Student: The target is a DUF3240 domain-containing protein from Gammaproteobacteria.

Target sequence: MTEETLNPADSEMLLTLVVGPALSDAVIDWLLVQDDLRGFSSHHGAGHGQDPNSLSATEQVAGRQARVFFNLMLPAARFPDVLARLRAAFSGADLHYWAVPVIHSGHLEPMGKDRGG

Starting nanobody, numbered sequentially: QVQLVESGGGVVQTGDSLMLSCTVSGHIFGAYLMGWFRQTPRKQREFVAAIRVSNDNTIYGNSVKGRFTVSRDNAKNMVYLRMNSLKPEDTAVYFCAVIRLLRISPGGFEVDNYWGQGTQVTVSS

The predicted pose of the binder on its target:
Amino acid sequence: MTEETLNPADSEMLLTLVVGPALSDAVIDWLLVQDDLRGFSSHHGAGHGQDPNSLSATEQVAGRQARVFFNLMLPAARFPDVLARLRAAFSGADLHYWAVPVIHSGHLEPMGKDRGG
Amino acid sequence: QVQLVESGGGVVQTGDSLMLSCTVSGHIFGAYLMGWFRQTPRKQREFVAAIRVSNDNTIYGNSVKGRFTVSRDNAKNMVYLRMNSLKPEDTAVYFCAVIRLLRISPGGFEVDNYWGQGTQVTVSS
Repeated sequence: MTEETLNPADSEMLLTLVVGPALSDAVIDWLLVQDDLRGFSSHHGAGHGQDPNSLSATEQVAGRQARVFFNLMLPAARFPDVLARLRAAFSGADLHYWAVPVIHSGHLEPMGKDRGG
Repeated sequence: QVQLVESGGGVVQTGDSLMLSCTVSGHIFGAYLMGWFRQTPRKQREFVAAIRVSNDNTIYGNSVKGRFTVSRDNAKNMVYLRMNSLKPEDTAVYFCAVIRLLRISPGGFEVDNYWGQGTQVTVSS
């Protein structure tokens, strides 16, 4: 058999964490001290439809819940440990997460012959 | 020239307390967290405790929460680690660190750190 098969142990995952703004600084601090994570990005957005009972007229006027999204790439083999640490650190907090496999990732390096060290 | 110098390590008995100090000299652009990591011979470096420069909020590793306290003296550029109820598994080289936050673009940033040379803490049974 010669077909290409994803090896979960060698593959990467994209983990996304979603919190309200009040928790965002705590998430940043936590991510920064996880020595086995190389980095993360964040962006602001709006959440909709998180609570099926949430559609009052007041909530319709407000329109959305502010959310902060954190995205981090990690090896699939590291995911169970990272998740366990995340759960221990944010037990009881309103934090949503999901992870997806990364098919392929790379860096298109802006190369010149005169690149200094 | 940035230098991080740890002091206060040594050999103690199980149950003892010990206080580590770190003097941070020089200008560190983008310093965000100051704190402590530790390294044992057979394990990856482990986060111990840190304090946020802007507001002194603290973060602790699960293995030390409730026993260790991180603090700083802003005027002296020092960070401290008070270690209580020490156990043999706390034996490690303890490194002072400054975690820098470098802003690269809107919504993204790069993280880089300064490290001290470390101080040995040994806890006898």

Tutor: All structures and binding outcomes here are computed predictions, with nothing measured.

Student: The first trial is I99Y/G107L in the binder's CDR3. I99 rests against target L32 and V33, and G107 makes a backbone hydrogen bond with target S42. What happens?

Tutor: Predicted affinity is lower, and the variant cannot be placed reliably. Either larger side chain might crowd the interface. The starting design remains the parent, the best so far, on which each trial builds.

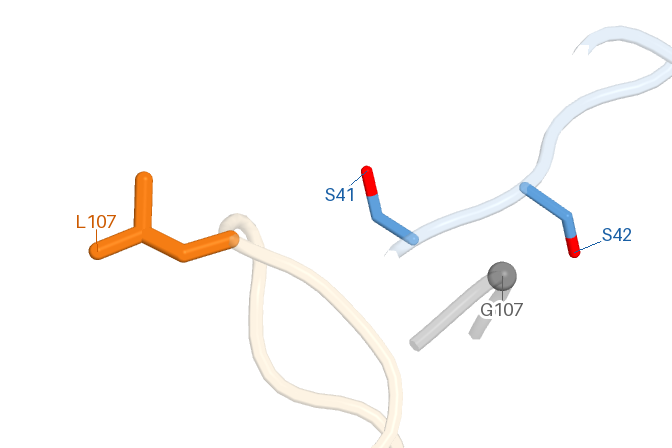
G107L overlaid on the parent's pose near target S41 and S42, with the old side chain gray, the new one orange and target residues blue. Throughout, dashed lines are the polar contacts of just the one model drawn; some don't hold up in repeat predictions, and the text doesn't count them.

Student: What about F109H/N113K in CDR3? F109 lies against target F40, while N113 has no stable partner.

Tutor: The modelled interaction gets stronger, so this becomes the parent. H109 contacts target F40 and S41 and hydrogen-bonds to S42 and the F40 backbone. K113 grazes target L32, Q34, D35 and L37. Binder Y32 loses a hydrogen bond to target D29, and binder F37 its contact with target D35. The new bonds along the target's strand may outweigh those losses, but neither swap is isolated.

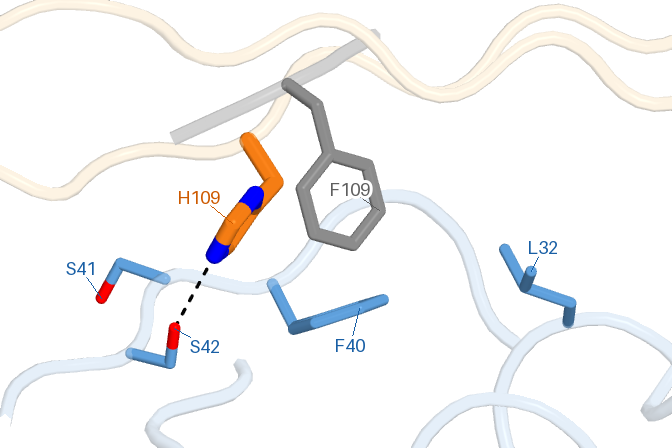
F109H with target L32, F40, S41 and S42.

Student: And G107S, at the glycine bonded to target S42?

Tutor: Predicted affinity is essentially unchanged, and the parent stays. Serine only brushes target S41 and S42, while binder Y32 regains its bond to target D29. A small side chain seems tolerable here.

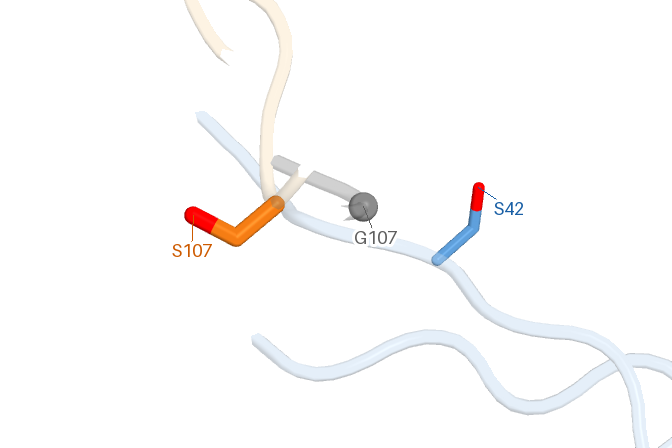
G107S beside target S42.

Student: E110, in CDR3, has no lasting contact with the target. What does E110Q do?

Tutor: The predicted effect is neutral, so E110 stays. Glutamine finds no partner either, suggesting that the negative charge matters little.

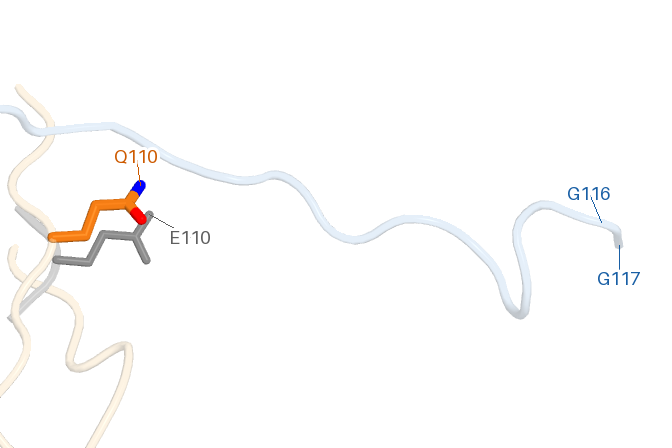
E110Q with target G116 and G117.

Student: Next is V111R, replacing a CDR3 valine that sits against target L32.

Tutor: That swap is expected to help, and it joins the parent. Arginine keeps the contact and hydrogen-bonds to the backbone of target L32, Q34, D35 and L37. A helix gives way to a loop there, and the exposed carbonyls typical of a helix end probably suit its long, positive side chain.

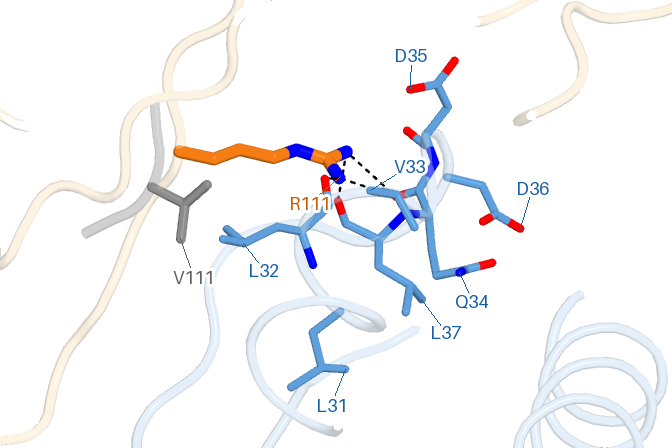
V111R with target L31 through L37.

Student: In CDR2, R52 touches target D25 and forms salt bridges with D25 and D29. How does R52F fare?

Tutor: Predicted affinity is far lower, with no dependable pose, so R52 stays. Phenylalanine offers the aspartates neither charge nor hydrogen bonds, which likely explains the loss.

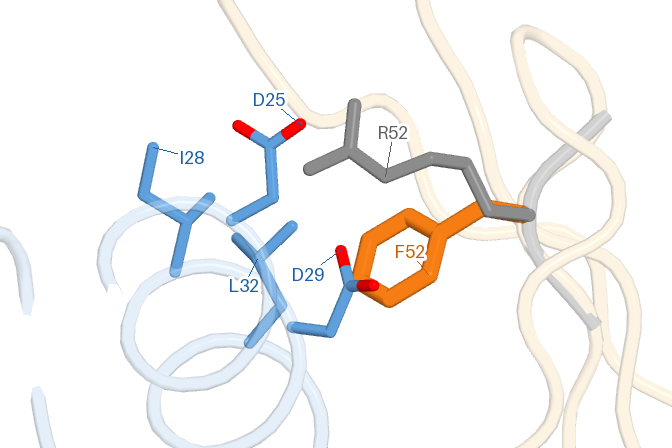
R52F overlaid on the parent's pose, with target D25, I28, D29 and L32.

Student: E110 now just grazes target G39. What about E110R?

Tutor: The predicted effect is negative, and the parent is kept. Arginine grazes the same glycine, so the contacts offer no explanation. Since glutamine was tolerated, added bulk or positive charge near target R38 is a possible cause.

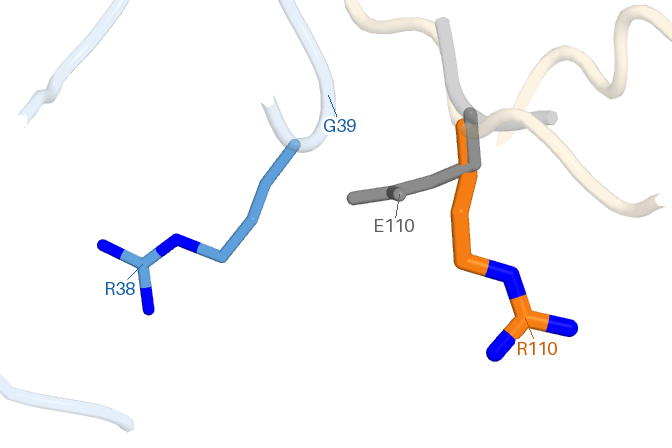
E110R near target R38 and G39.

Student: In the current parent, K113 forms a salt bridge with target D35. What does K113E do?

Tutor: The modelled interaction gets weaker, so lysine stays. E113 has no stable contact, and binder R111 loses its bonds to the backbone of target Q34 and L37. Repulsion between the glutamate and target D35 may contribute.

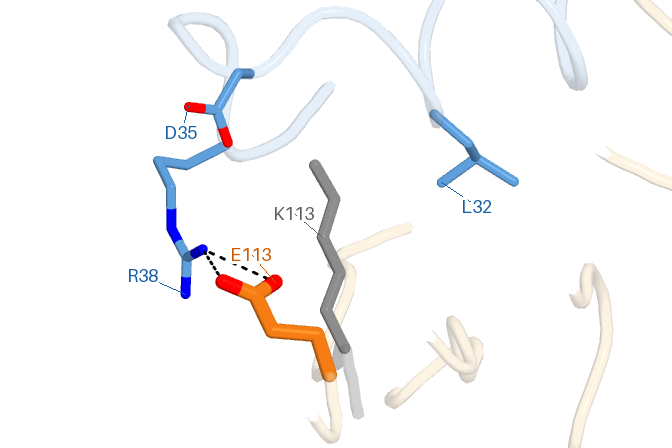
K113E with target L32, D35 and R38.

Student: Consider L33Y/G107Q/H109N. L33, in CDR1, lies against target D29 and L32. G107 bonds to target S42, and H109 engages target F40, S41 and S42.

Tutor: Predicted affinity is much lower, and no trustworthy pose emerges. The swaps disturb both the helix and strand contacts, so blame cannot be assigned. None is kept.

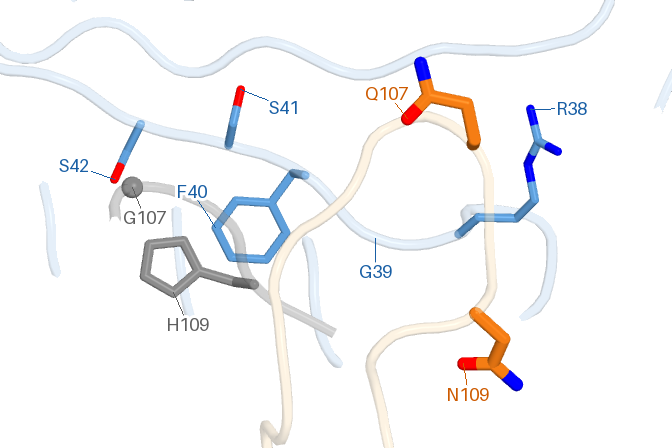
G107Q/H109N overlaid on the parent's pose, with target R38 through S42.

Student: And L101T/G107R? L101, in CDR3, leans on target L32, and G107 has its backbone bond to target S42.

Tutor: The predicted effect is strongly negative, so the parent stands. The pose shifts, with T101 hardly reaching target L32 and R107 lying against target M73. Reduced hydrophobic contact at 101, bulk at 107, or both could be responsible.

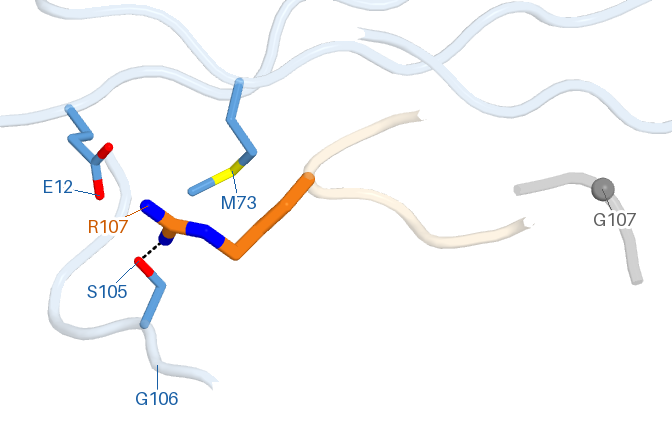
G107R with the old binder overlaid on the new pose, near target E12, M73, S105 and G106.

Student: K113N puts the original asparagine in place of the lysine paired with target D35. What follows?

Tutor: It is expected to hurt and is not kept. N113 has no steady partner, binder Y32 leaves target L32, and binder G107 loses its bond to target S42. The cost could come from those distant changes as well as the missing salt bridge.

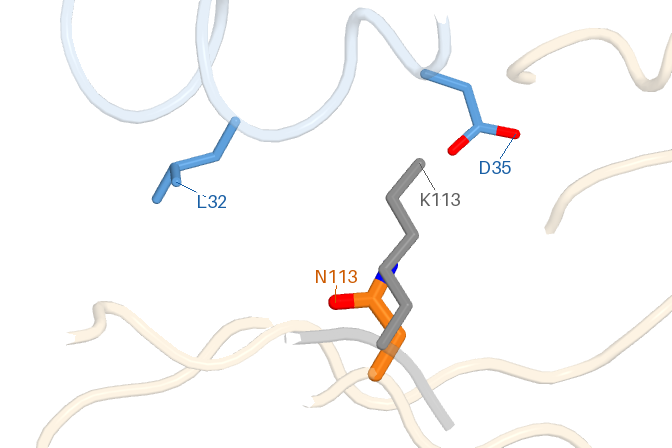
K113N with target L32 and D35.

Student: What about K113A, at that same partner of target D35?

Tutor: Predicted affinity holds about level, and the parent stays. Alanine makes no lasting contact, but binder R111 takes up a salt bridge with target D35 while giving up its backbone bonds to target Q34 and L37. That may compensate, so the lysine's bridge looks dispensable, and its loss alone cannot explain the glutamate and asparagine results.

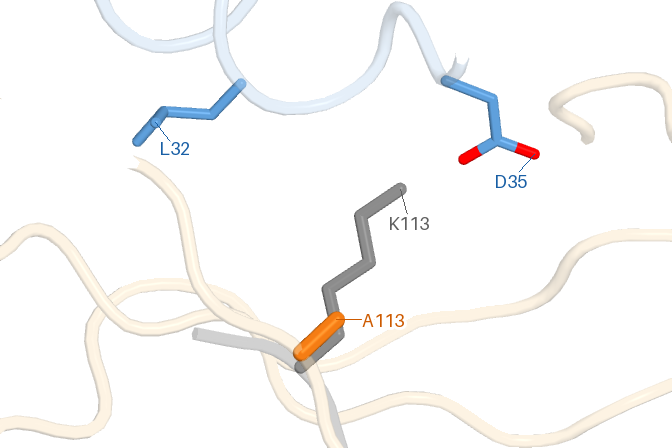
K113A with target L32 and D35.

Student: Now L33Y/R52K. Binder L33 contacts target D29 and L32, and R52 bridges target D25 and D29.

Tutor: The modelled interaction gets far weaker, with no reliable placement, and both swaps are dropped. Lysine keeps the charge but may not span both aspartates as arginine does. Alternatively, tyrosine, also present in an earlier unfavorable combination, may be too large at 33.

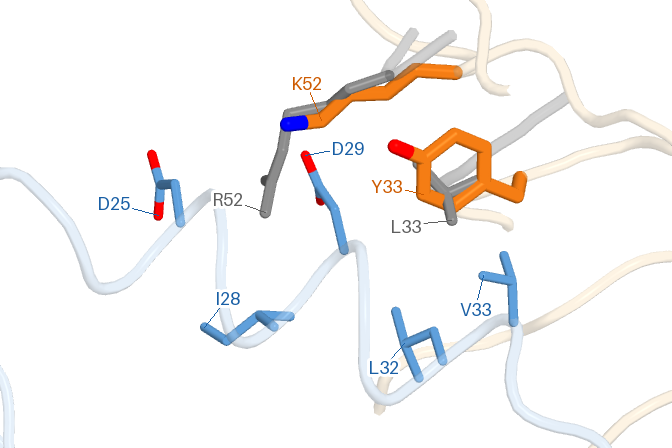
L33Y/R52K with target D25, I28, D29, L32 and V33.

Student: Y32, in CDR1, rests on target I28 and L32. What does Y32R do?

Tutor: Predicted affinity is higher, making this the new parent. R32 still touches target I28 and adds salt bridges to target D25 and D29. Arginine likely suits this mixed helix face, with its hydrocarbon stem along the isoleucine and its charged tip joining binder R52 at the aspartates.

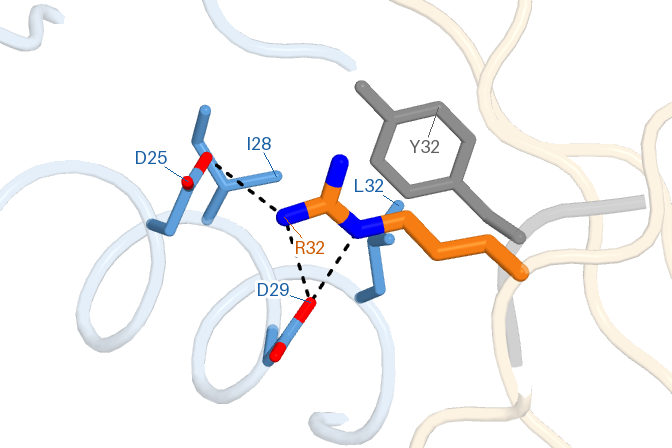
Y32R with target D25, I28, D29 and L32.

Student: How about L33F/I59P/H109K? Binder L33 touches target D29 and L32, I59 in CDR2 touches target D29, and H109 lies along target F40 to S42.

Tutor: Together they are expected to hurt badly, and the pose is uncertain, so the parent is retained. Phenylalanine could crowd the helix, proline could distort the binder's backbone, and lysine lacks a ring to lay against target F40. The trial cannot separate these possibilities.

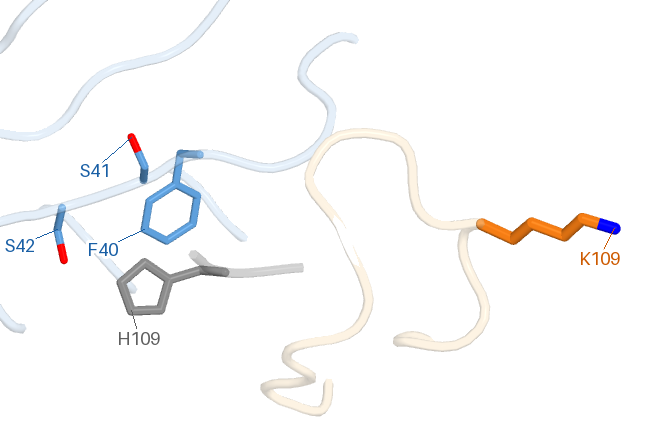
H109K overlaid on the parent's pose, with target F40, S41 and S42.

Student: Take I59L/G108R/H109Y. I59 contacts target D29, G108 in CDR3 skims target F40 and S41, and H109 contacts both and bonds to target F40 and S42.

Tutor: The predicted effect is positive, and all three enter the parent. L59 reaches target V33 as well as D29, while R108 only skims the strand, as glycine did. Y109 keeps the packing and backbone bond with target F40, though not the S41 and S42 contacts. Binder R32 gains a bond to the backbone of target D25. Better hydrophobic fit is plausible, but no single swap can take the credit.

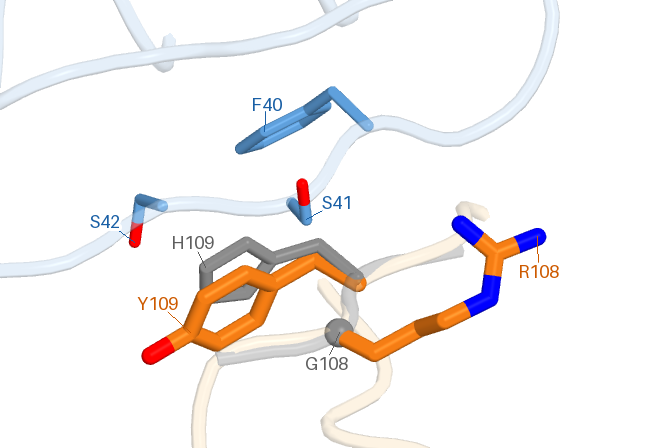
G108R/H109Y with target F40, S41 and S42.

Student: And R108K/R111T? R108 lightly touches target F40 and S41. R111 lies against target L32 and D35 and bonds to the backbone of L32, Q34, D35 and L37.

Tutor: The modelled interaction is about as strong as before, so the parent stays. K108 touches just as lightly. T111 keeps target L32 and makes a backbone bond with target R38, while binder K113 bonds to the backbone of target L32. These contacts may make up for the arginine's lost bonds.

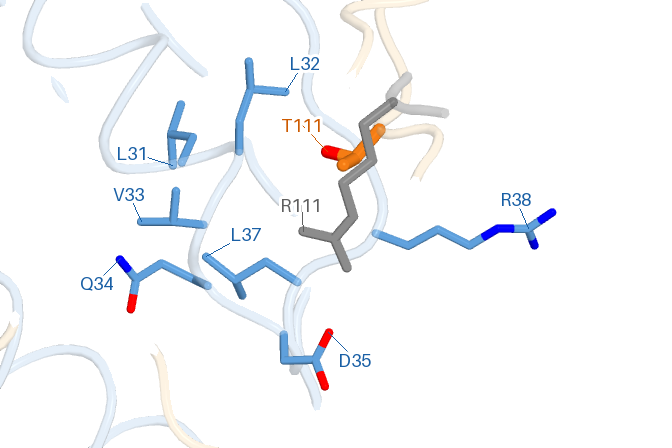
R111T with target L31 through D35, L37 and R38.

Student: Which design comes out best overall?

Tutor: The one carrying Y32R/I59L/G108R/F109Y/V111R/N113K relative to the start. Its predicted affinity is far higher, though confidence in the modelled interface is moderate.

Final sequence: QVQLVESGGGVVQTGDSLMLSCTVSGHIFGARLMGWFRQTPRKQREFVAAIRVSNDNTLYGNSVKGRFTVSRDNAKNMVYLRMNSLKPEDTAVYFCAVIRLLRISPGRYERDKYWGQGTQVTVSS

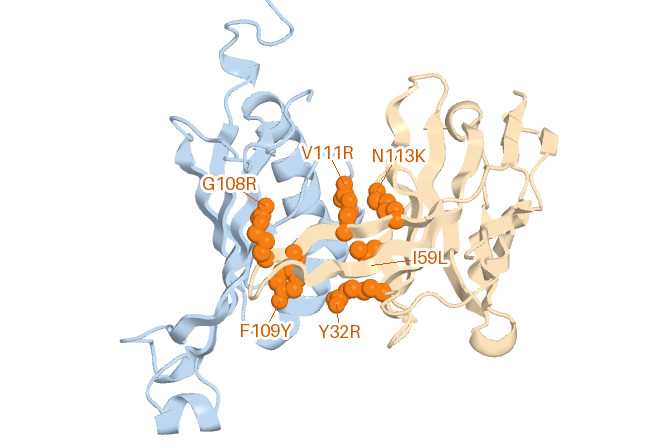
The whole final complex, with the target pale blue, the binder pale orange and side chains that differ from the start as orange spheres.

Student: So what does this target want from a binder?

Tutor: The predictions favor arginines at binder 32 and 52, facing target D25 and D29. The helix's hydrophobic patch, I28, L32 and V33, is covered by binder L33, L59, I99 and L101, with framework F37 and F47 on V33, although none of these is tested alone.

Around target D35, they favor positive charge and hydrogen-bond donors, supplied by binder R45, R111 and K113. There is some latitude, since alanine at 113, or threonine at 111 alongside K108, scores about as well. Along the target's strand, the favored designs make backbone bonds to F40 and S42, with a ring at binder 109 and a small residue at 107.

The predictions argue against phenylalanine at binder 52, arginine at 110, and glutamate or asparagine at 113. Aromatics at 33 and large side chains at 107 also look risky, but that evidence comes only from combined swaps.